# Mutating a helical minibinder against a DUF2147 protein

One target phenylalanine stood out at this site, because side chains from all three helices of the starting binder converged on it. It belonged to an aromatic-rich stretch of strand in the target, a bacterial DUF2147 domain-containing protein.

Target sequence: MNKNTLLYILLLAPVWAFGQSGITGTWKTIDDETGEAKSIVDIYERNGNFYGKIVKLFRNPGQDPDPICGECPEDDPRYNKKVIGMEIIKDMKREGDKLVGGTVLKPDEGKIYNCKIWIEDGKLKVRGYWGFFYRTQTWLRVE

Starting minibinder, 74 residues: EEFDFEKHSIAEQLKAAEEHYEMILAMTKKQGKKNRKEIIKATEKFAKYLEKQPGEEAKELLKFVKKFIKEAKQ

A model of the two together, with the target as the first chain:
């Protein structure tokens, strides 16, 4: 009887969605010239890549509250689609603690930038490259 | 009004060029014809700016920038 007590039970950790202190989650985008919130973007993983969807726009009075991306490239599937609900961050790959190799679209311009994303002091850094030029925006986590 | 330059020091831009040149070039060559021409034209203006700047870092960055202009046109 007692010789059968060597029973190693592999304690499987419950499979949960752990709280996200990383890049995934909901972020408020900030206009780097005015300091005003522009949108809410949800960043998520799908099949090992990372994507970002606009879930809300902060519009001024008189602006179209539900715009389309008329400026998108005509050969892009997002052309003339609603901006709210649009996947503006696509095909990002994890490299260490950063996301690289994907793109970000600015729907009001219809321009697509190469993108790098990382966390710095609890804030999301989103860097767009356009040739030799780049701009880094800071987005704030929505709790 | 196409794309404002970020306010980066020449040293910061040189570091970015050293780390990411091949990515910058490859992604620029994948742009549509209009965007690629715009990037090249903006980069030519940047080269002229760098020619007026003192220091070794400006000279080194200018080498990357001139190389990029030539290769992005190919």
């Amino acid at each position: 009887m007692n010789k059968n007590t060597l029973l190693y039970i592999l304690l499987l950790a419950p499979v949960w969605a752990f709280g996200q202190s990383g890049i995934t989650g909901t972020w408020k985008t900030i206009d780097d010239e005015t300091g005003e919130a522009k949108s809410i973007v949800d960043i998520y993983e799908r099949n090992g890549n990372f994507y970002g969807k606009i879930v809300k726009l902060f519009r001024n009075p008189g602006q179209d509250p539900d715009p389309i991306c008329g400026e998108c490239p005509e050969d892009d599937p997002r052309y003339n689609k609603k901006v709210i609900g649009m996947e503006i961050i696509k095909d990002m790959k994890r490299e260490g603690d950063k996301l690289v190799g994907g793109t970000v679209l600015k729907p009001d311009e219809g321009k697509i930038y190469n993108c790098k994303i990382w966390i710095e002091d609890g804030k999301l850094k989103v860097r767009g490259y356009w040739g030799f030029f780049y701009r880094t925006q800071t987005w704030l986590r929505v709790e | 009004e196409e794309f404002d330059f970020e306010k980066h020091s020449i040293a910061e831009q040189l570091k970015a060029a050293e780390e990411h040149y091949e990515m910058i070039l490859a992604m620029t060559k994948k742009q549509g014809k209009k965007n690629r021409k715009e990037i090249i034209k903006a980069t030519e203006k940047f080269a002229k700016y760098l020619e007026k700047q003192p220091g070794e870092e400006a000279k080194e960055l200018l080498k990357f920038v001139k190389k990029f202009i030539k290769e992005a046109k190919q």

All structures and outcomes here were computed, so each verdict on binding is a prediction from a modeled interface and not a measurement.

That phenylalanine, target F132, was surrounded by binder A17, Y21 and I24 from helix 1 and F64, V65 and F68 from helix 3, while helix 2 covered its neighbors, target W130, G131 and F133. The binder's N-terminal loop reached target Y134 and R135, and binder E2 and E38 formed salt bridges with target K111. Each design was made from, and compared with, the best one so far, called the reference. Mutations always refer to the binder.

## 1. F3V/I39F

F3V/I39F left predicted binding about unchanged. In the loop, F3 had rested against target W130, F133 and R135, whereas the smaller valine only grazed F133 and R135. On helix 2, F39 kept the isoleucine's contacts with target W130 and G131 and added F133. The pose shifted, bringing binder Q13 and T43 to target F132 and moving binder Y21 off it. Gains may have balanced losses, and the starting design remained the reference.

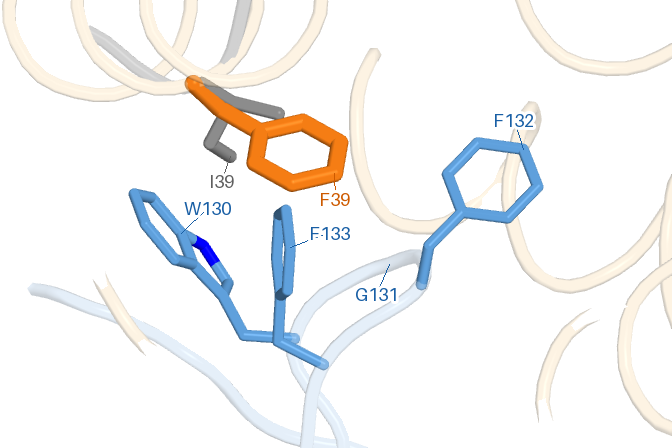
I39F with target W130, G131, F132 and F133, the old binder laid onto the new pose; the old side chain is gray, the new one orange and the target residues blue. Each close-up shows one of several predicted models, with close polar atoms joined by dashes; the text follows the consensus of the predictions, so the two can differ.

## 2. M23D/I39T

M23D/I39T was a poorer predicted binder. M23 on helix 1 had lain against target Y129, and I39 against target W130 and G131. The variant could not be placed reliably, so its contacts were unknown. Short polar side chains plausibly covered this aromatic surface less well.

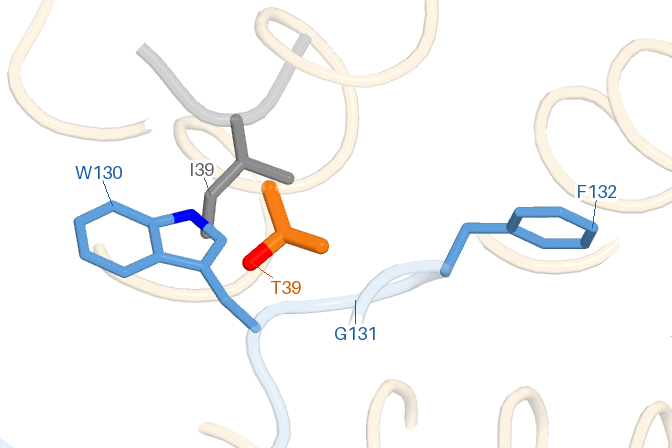
I39T beside target W130, G131 and F132.

## 3. F5L/E38Q

With F5L/E38Q, predicted binding stayed about level and the reference stood. Leucine preserved the loop's contact with target F133, suggesting that this contact did not require a ring. On helix 2, Q38 still touched target W130 but, being neutral, lost the salt bridge to target K111. A new hydrogen bond from binder N35 to target W130 may have compensated.

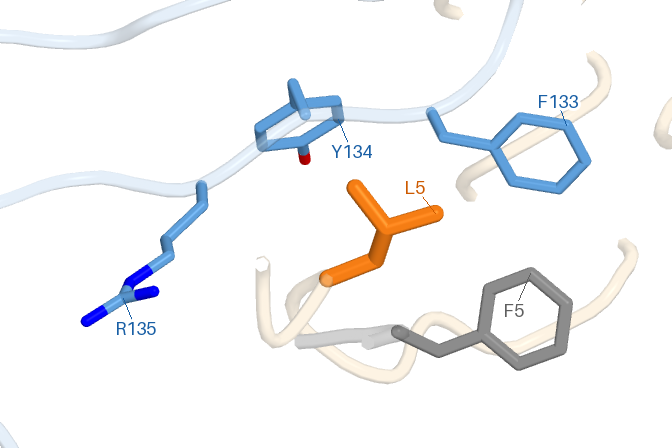
F5L with target F133, Y134 and R135.

## 4. E12V/F68I

E12V/F68I gave a far poorer predicted binder. E12 on helix 1 had only brushed target Y134, while F68 on helix 3 had helped enclose target F132. No dependable pose emerged. Losing the ring at 68 was a plausible cause, although valine, which favors helices less than glutamate does, could have contributed.

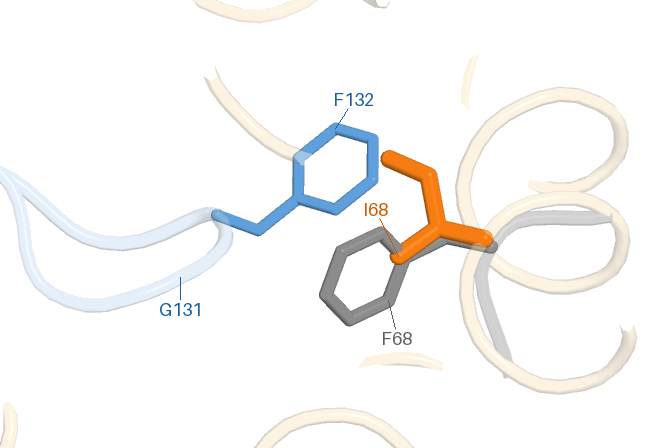
F68I near target G131 and F132, with the variant laid onto the earlier pose.

## 5. T28L/V65I

T28L/V65I was neither a better nor a poorer predicted binder, and was not kept. Position 28 on helix 1 traded a glancing contact with target G131 for one with target N114. On helix 3, I65 met target F132 as valine had, but binder F64 lost touch with that ring, so the added bulk may simply have redistributed the packing.

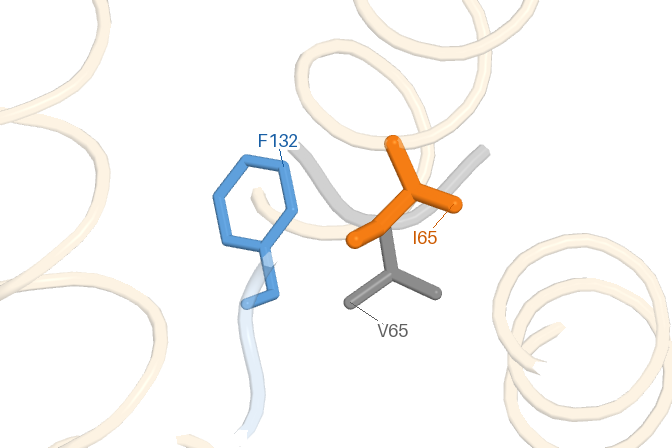
V65I next to target F132.

## 6. A42S/F46Q

A42S/F46Q was a better predicted binder and became the reference. Both helix 2 positions had leaned on target F133. Q46 still did, while S42 now contacted target W130 and hydrogen-bonded to it, something alanine's methyl group could not do. As the pose shifted, binder K7 formed a salt bridge with target E33, binder Q13 met target F133, and binder Q31 hydrogen-bonded to target N114. The gain could have come from either mutation or from this wider resettling.

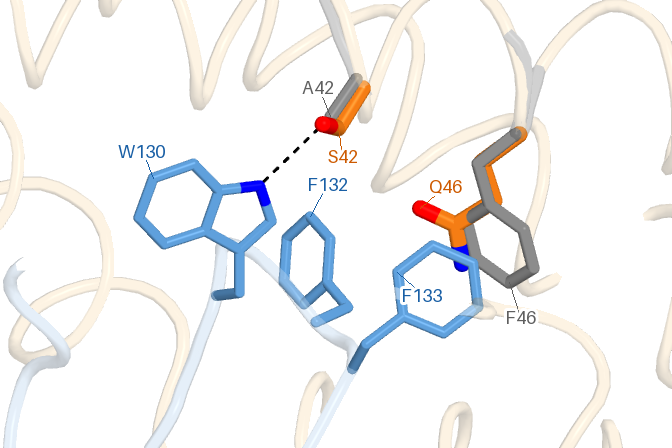
A42S and F46Q with target W130, F132 and F133, the old binder laid onto the new pose.

## 7. I39H/Q46F

I39H/Q46F made a much poorer predicted binder. H39 stayed against target W130 and hydrogen-bonded to the backbone of target I112 and G131, and the restored F46 touched target F133. However, binder K7 lost its salt bridge, binder H8 its bond to the target Y134 backbone, and binder Q13 its contact with target F133. The new local bonds apparently did not repay the losses elsewhere.

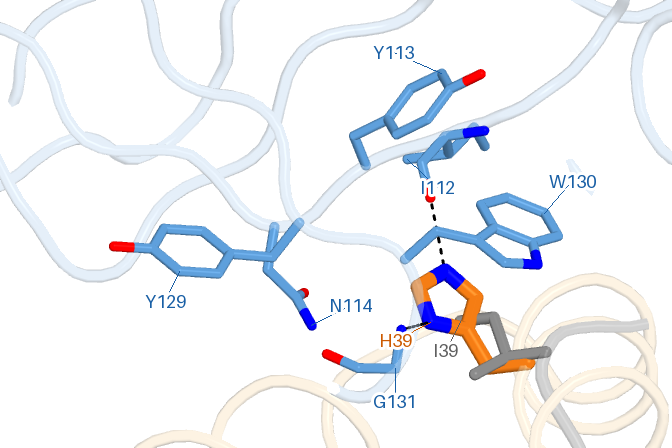
I39H among target I112, Y113, N114, Y129, W130 and G131.

## 8. E1A/F68N

The E1A/F68N design was a poorer predicted binder. The terminal residue made only faint contacts before and after. N68 still reached target F132, but a small amide probably sheltered that ring less well than phenylalanine. Binder E38 gained a salt bridge to target K111, while polar links to target E33, N114 and D75 disappeared.

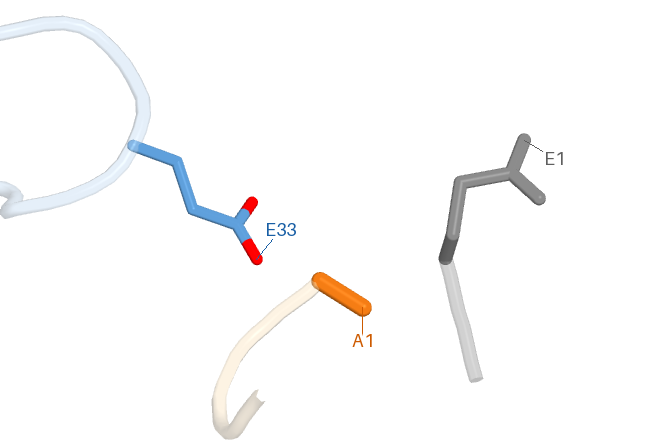
E1A near target E33, with the old binder laid onto the new pose.

## 9. A16V/T43Q

A16V/T43Q produced a better predicted binder, and both mutations were carried forward. On helix 1, alanine had reached only target Y134, whereas valine also touched target Y129 and F132. On helix 2, the longer Q43 settled against target G131, which threonine had merely skimmed. Both mutations seemed to fill spare room, though their shares of the gain could not be separated.

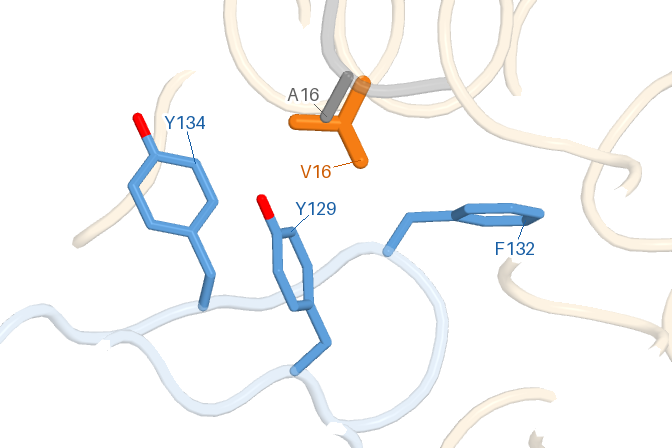
A16V with target Y129, F132 and Y134.

## 10. K34Y/I39F

K34Y/I39F was a far poorer predicted binder. K34 on helix 2 had lain along target E74 and D75, forming a salt bridge with E74. Tyrosine kept the backbone hydrogen bond to D75 and touched target P73, but gave up the charge pair. F39 remained on target W130, while binder N35 came off that residue and binder Q43 left target G131. Since I39F had been tolerated in design 1, the lost charge or crowding in the newer interface may have been responsible.

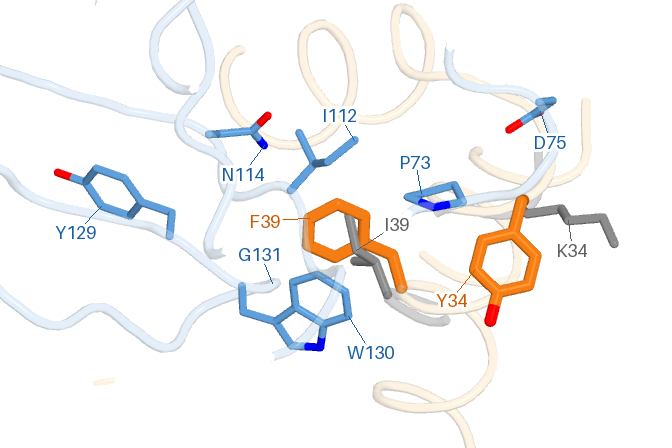
K34Y and I39F with target P73, D75, I112, N114, Y129, W130 and G131.

## 11. A17K/I24P

A17K/I24P yielded a much poorer predicted binder. Both helix 1 residues had bordered target F132, with I24 also covering target G131. The variant's placement was too uncertain to read contacts from. Proline probably disrupted the helix, and lysine may have been too long and charged for alanine's place beside the ring.

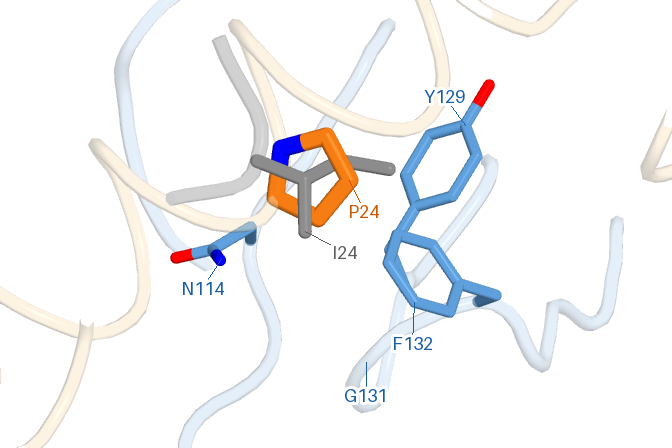
I24P with target N114, Y129, G131 and F132, the variant laid onto the earlier pose.

## 12. Y21F/I24N

Y21F/I24N came out a far poorer predicted binder. F21 kept the tyrosine's contact with target F132. N24 hydrogen-bonded to the target G131 backbone but gave up isoleucine's nonpolar contact with target G131 and F132. Binder T28 and K34 also lost their links to target N114 and E74, respectively. Reduced hydrophobic cover at 24 seemed the likelier cause, although neither mutation was tested alone.

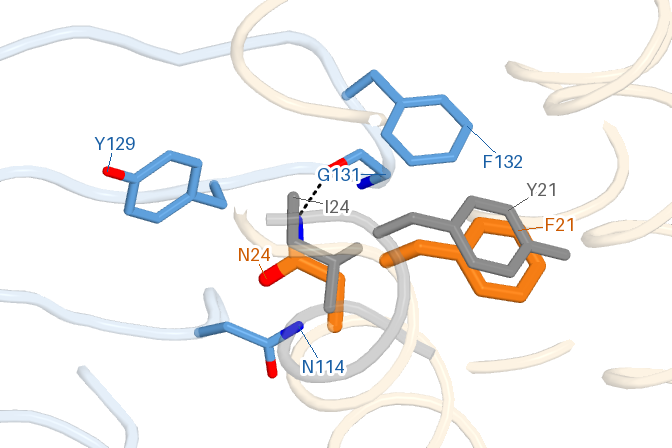
I24N and Y21F with target N114, Y129, G131 and F132.

## 13. Q13R/H20N

Q13R/H20N gave a better predicted binder and took over as the reference. R13 on helix 1 retained the contact with target F133, an aromatic partner that can suit arginine's flat, charged group. Further along the helix, H20 had lacked a steady partner, whereas N20 hydrogen-bonded to target K116. Binder H8 also gained a hydrogen bond to target Y134. These additions may have outweighed the lost contact between binder F64 and target F132.

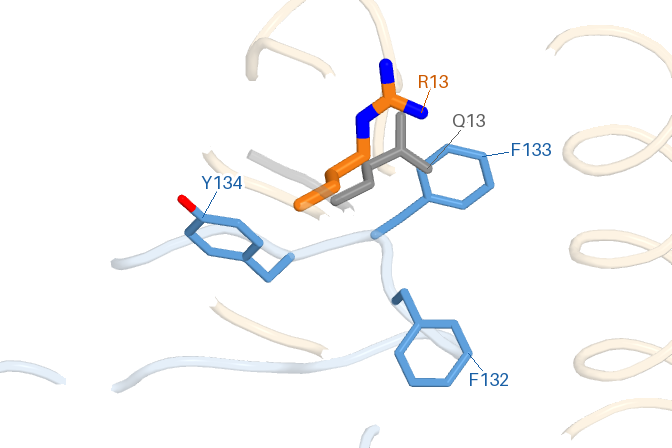
Q13R beside target F132, F133 and Y134.

## 14. E12S/I39Q

E12S/I39Q was a much poorer predicted binder. S12 lost the glutamate's faint contact with target Y134. The binder adopted a different pose, in which Q39 had left target W130 to touch target F133 and hydrogen-bond to the target Y134 backbone. This suggested that isoleucine had helped hold helix 2 in register on the tryptophan.

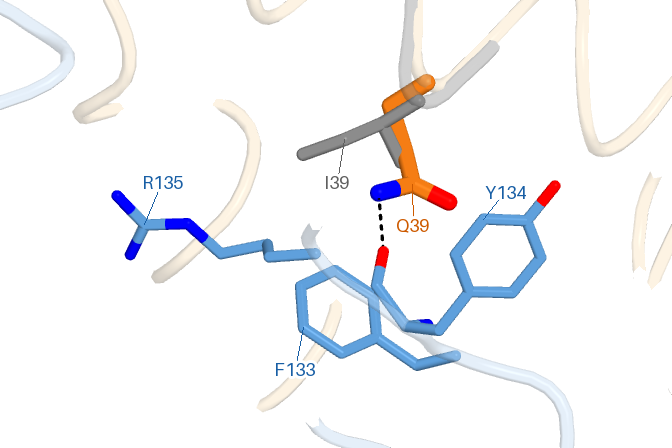
I39Q with target F133, Y134 and R135, the old binder laid onto the new pose.

## 15. E12L/K33Y

E12L/K33Y resulted in a poorer predicted binder. L12 made fuller contact with target Y134, and Y33 on helix 2 kept the backbone hydrogen bond to target D75, so the local contacts did not explain the decline. The cost may have been indirect: binder F5 came off target F133, and hydrogen bonds from binder H8 to target Y134 and from binder Q43 to the target W130 backbone were lost.

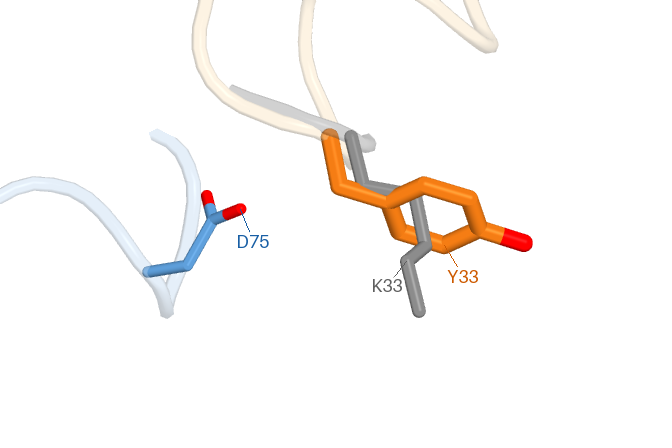
K33Y next to target D75.

## 16. E1R/Q43F

E1R/Q43F made a far poorer predicted binder. E1 had hardly reached target E109, whereas R1 formed a salt bridge with target E33 but also approached the like-charged target R135. F43 touched target G131 and F132 but could not reproduce glutamine's hydrogen bond to the target W130 backbone, and binder S42 lost its bond to W130 too. Repulsion, the lost bonds or both may have outweighed the extra packing.

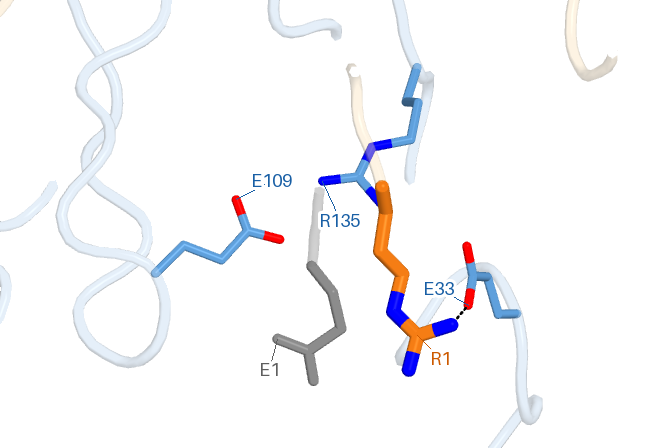
E1R with target E33, E109 and R135, the old binder laid onto the new pose.

## The resulting design

Design 13 was the best overall, carrying Q13R/A16V/H20N/A42S/T43Q/F46Q. It was a far better predicted binder than the start, with a confidently modeled interface.

Final sequence: EEFDFEKHSIAERLKVAEENYEMILAMTKKQGKKNRKEIIKSQEKQAKYLEKQPGEEAKELLKFVKKFIKEAKQ

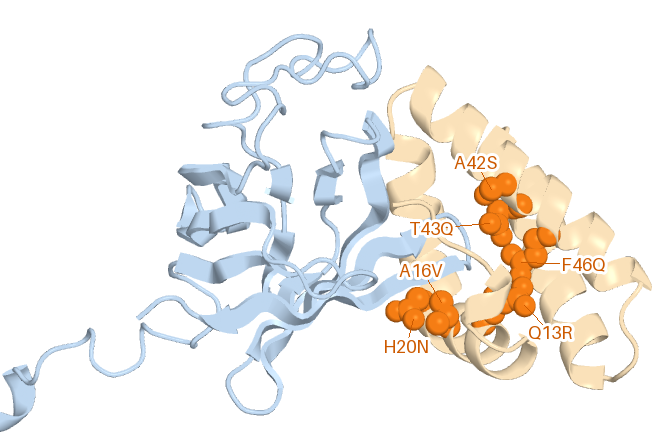
The whole final complex, with the target pale blue, the binder pale orange and the side chains that differ from the start as orange spheres.

## What this target wanted from a binder

The predictions favored a hydrophobic enclosure for target F132, built from small A17, aliphatic I24 and V65, and aromatic Y21 and F68 on the binder. Beside it, they favored binder V16 against target Y129 and Y134, and binder I39 against target W130. Target F133 was covered by binder R13, Q46 and F5, with leucine apparently tolerated at position 5.

Around this core, the predictions favored polar side chains with a partner in reach: binder S42 and Q43 for target W130, binder N20 for target K116, binder H8 for target Y134, and binder T28 and Q31 for target N114.

Because mutations came in pairs, each single-position preference remained an inference. The predictions disfavored designs with a polar residue at binder position 39, proline or asparagine at 24, no ring at 68, phenylalanine at 43, or tyrosine replacing the lysines near the target's acidic loop. Every design that replaced binder E1 or E12 also fared worse. Above all, a new hydrogen bond or added bulk was not enough in itself, and the favored designs added contacts while keeping the target's aromatic stretch covered.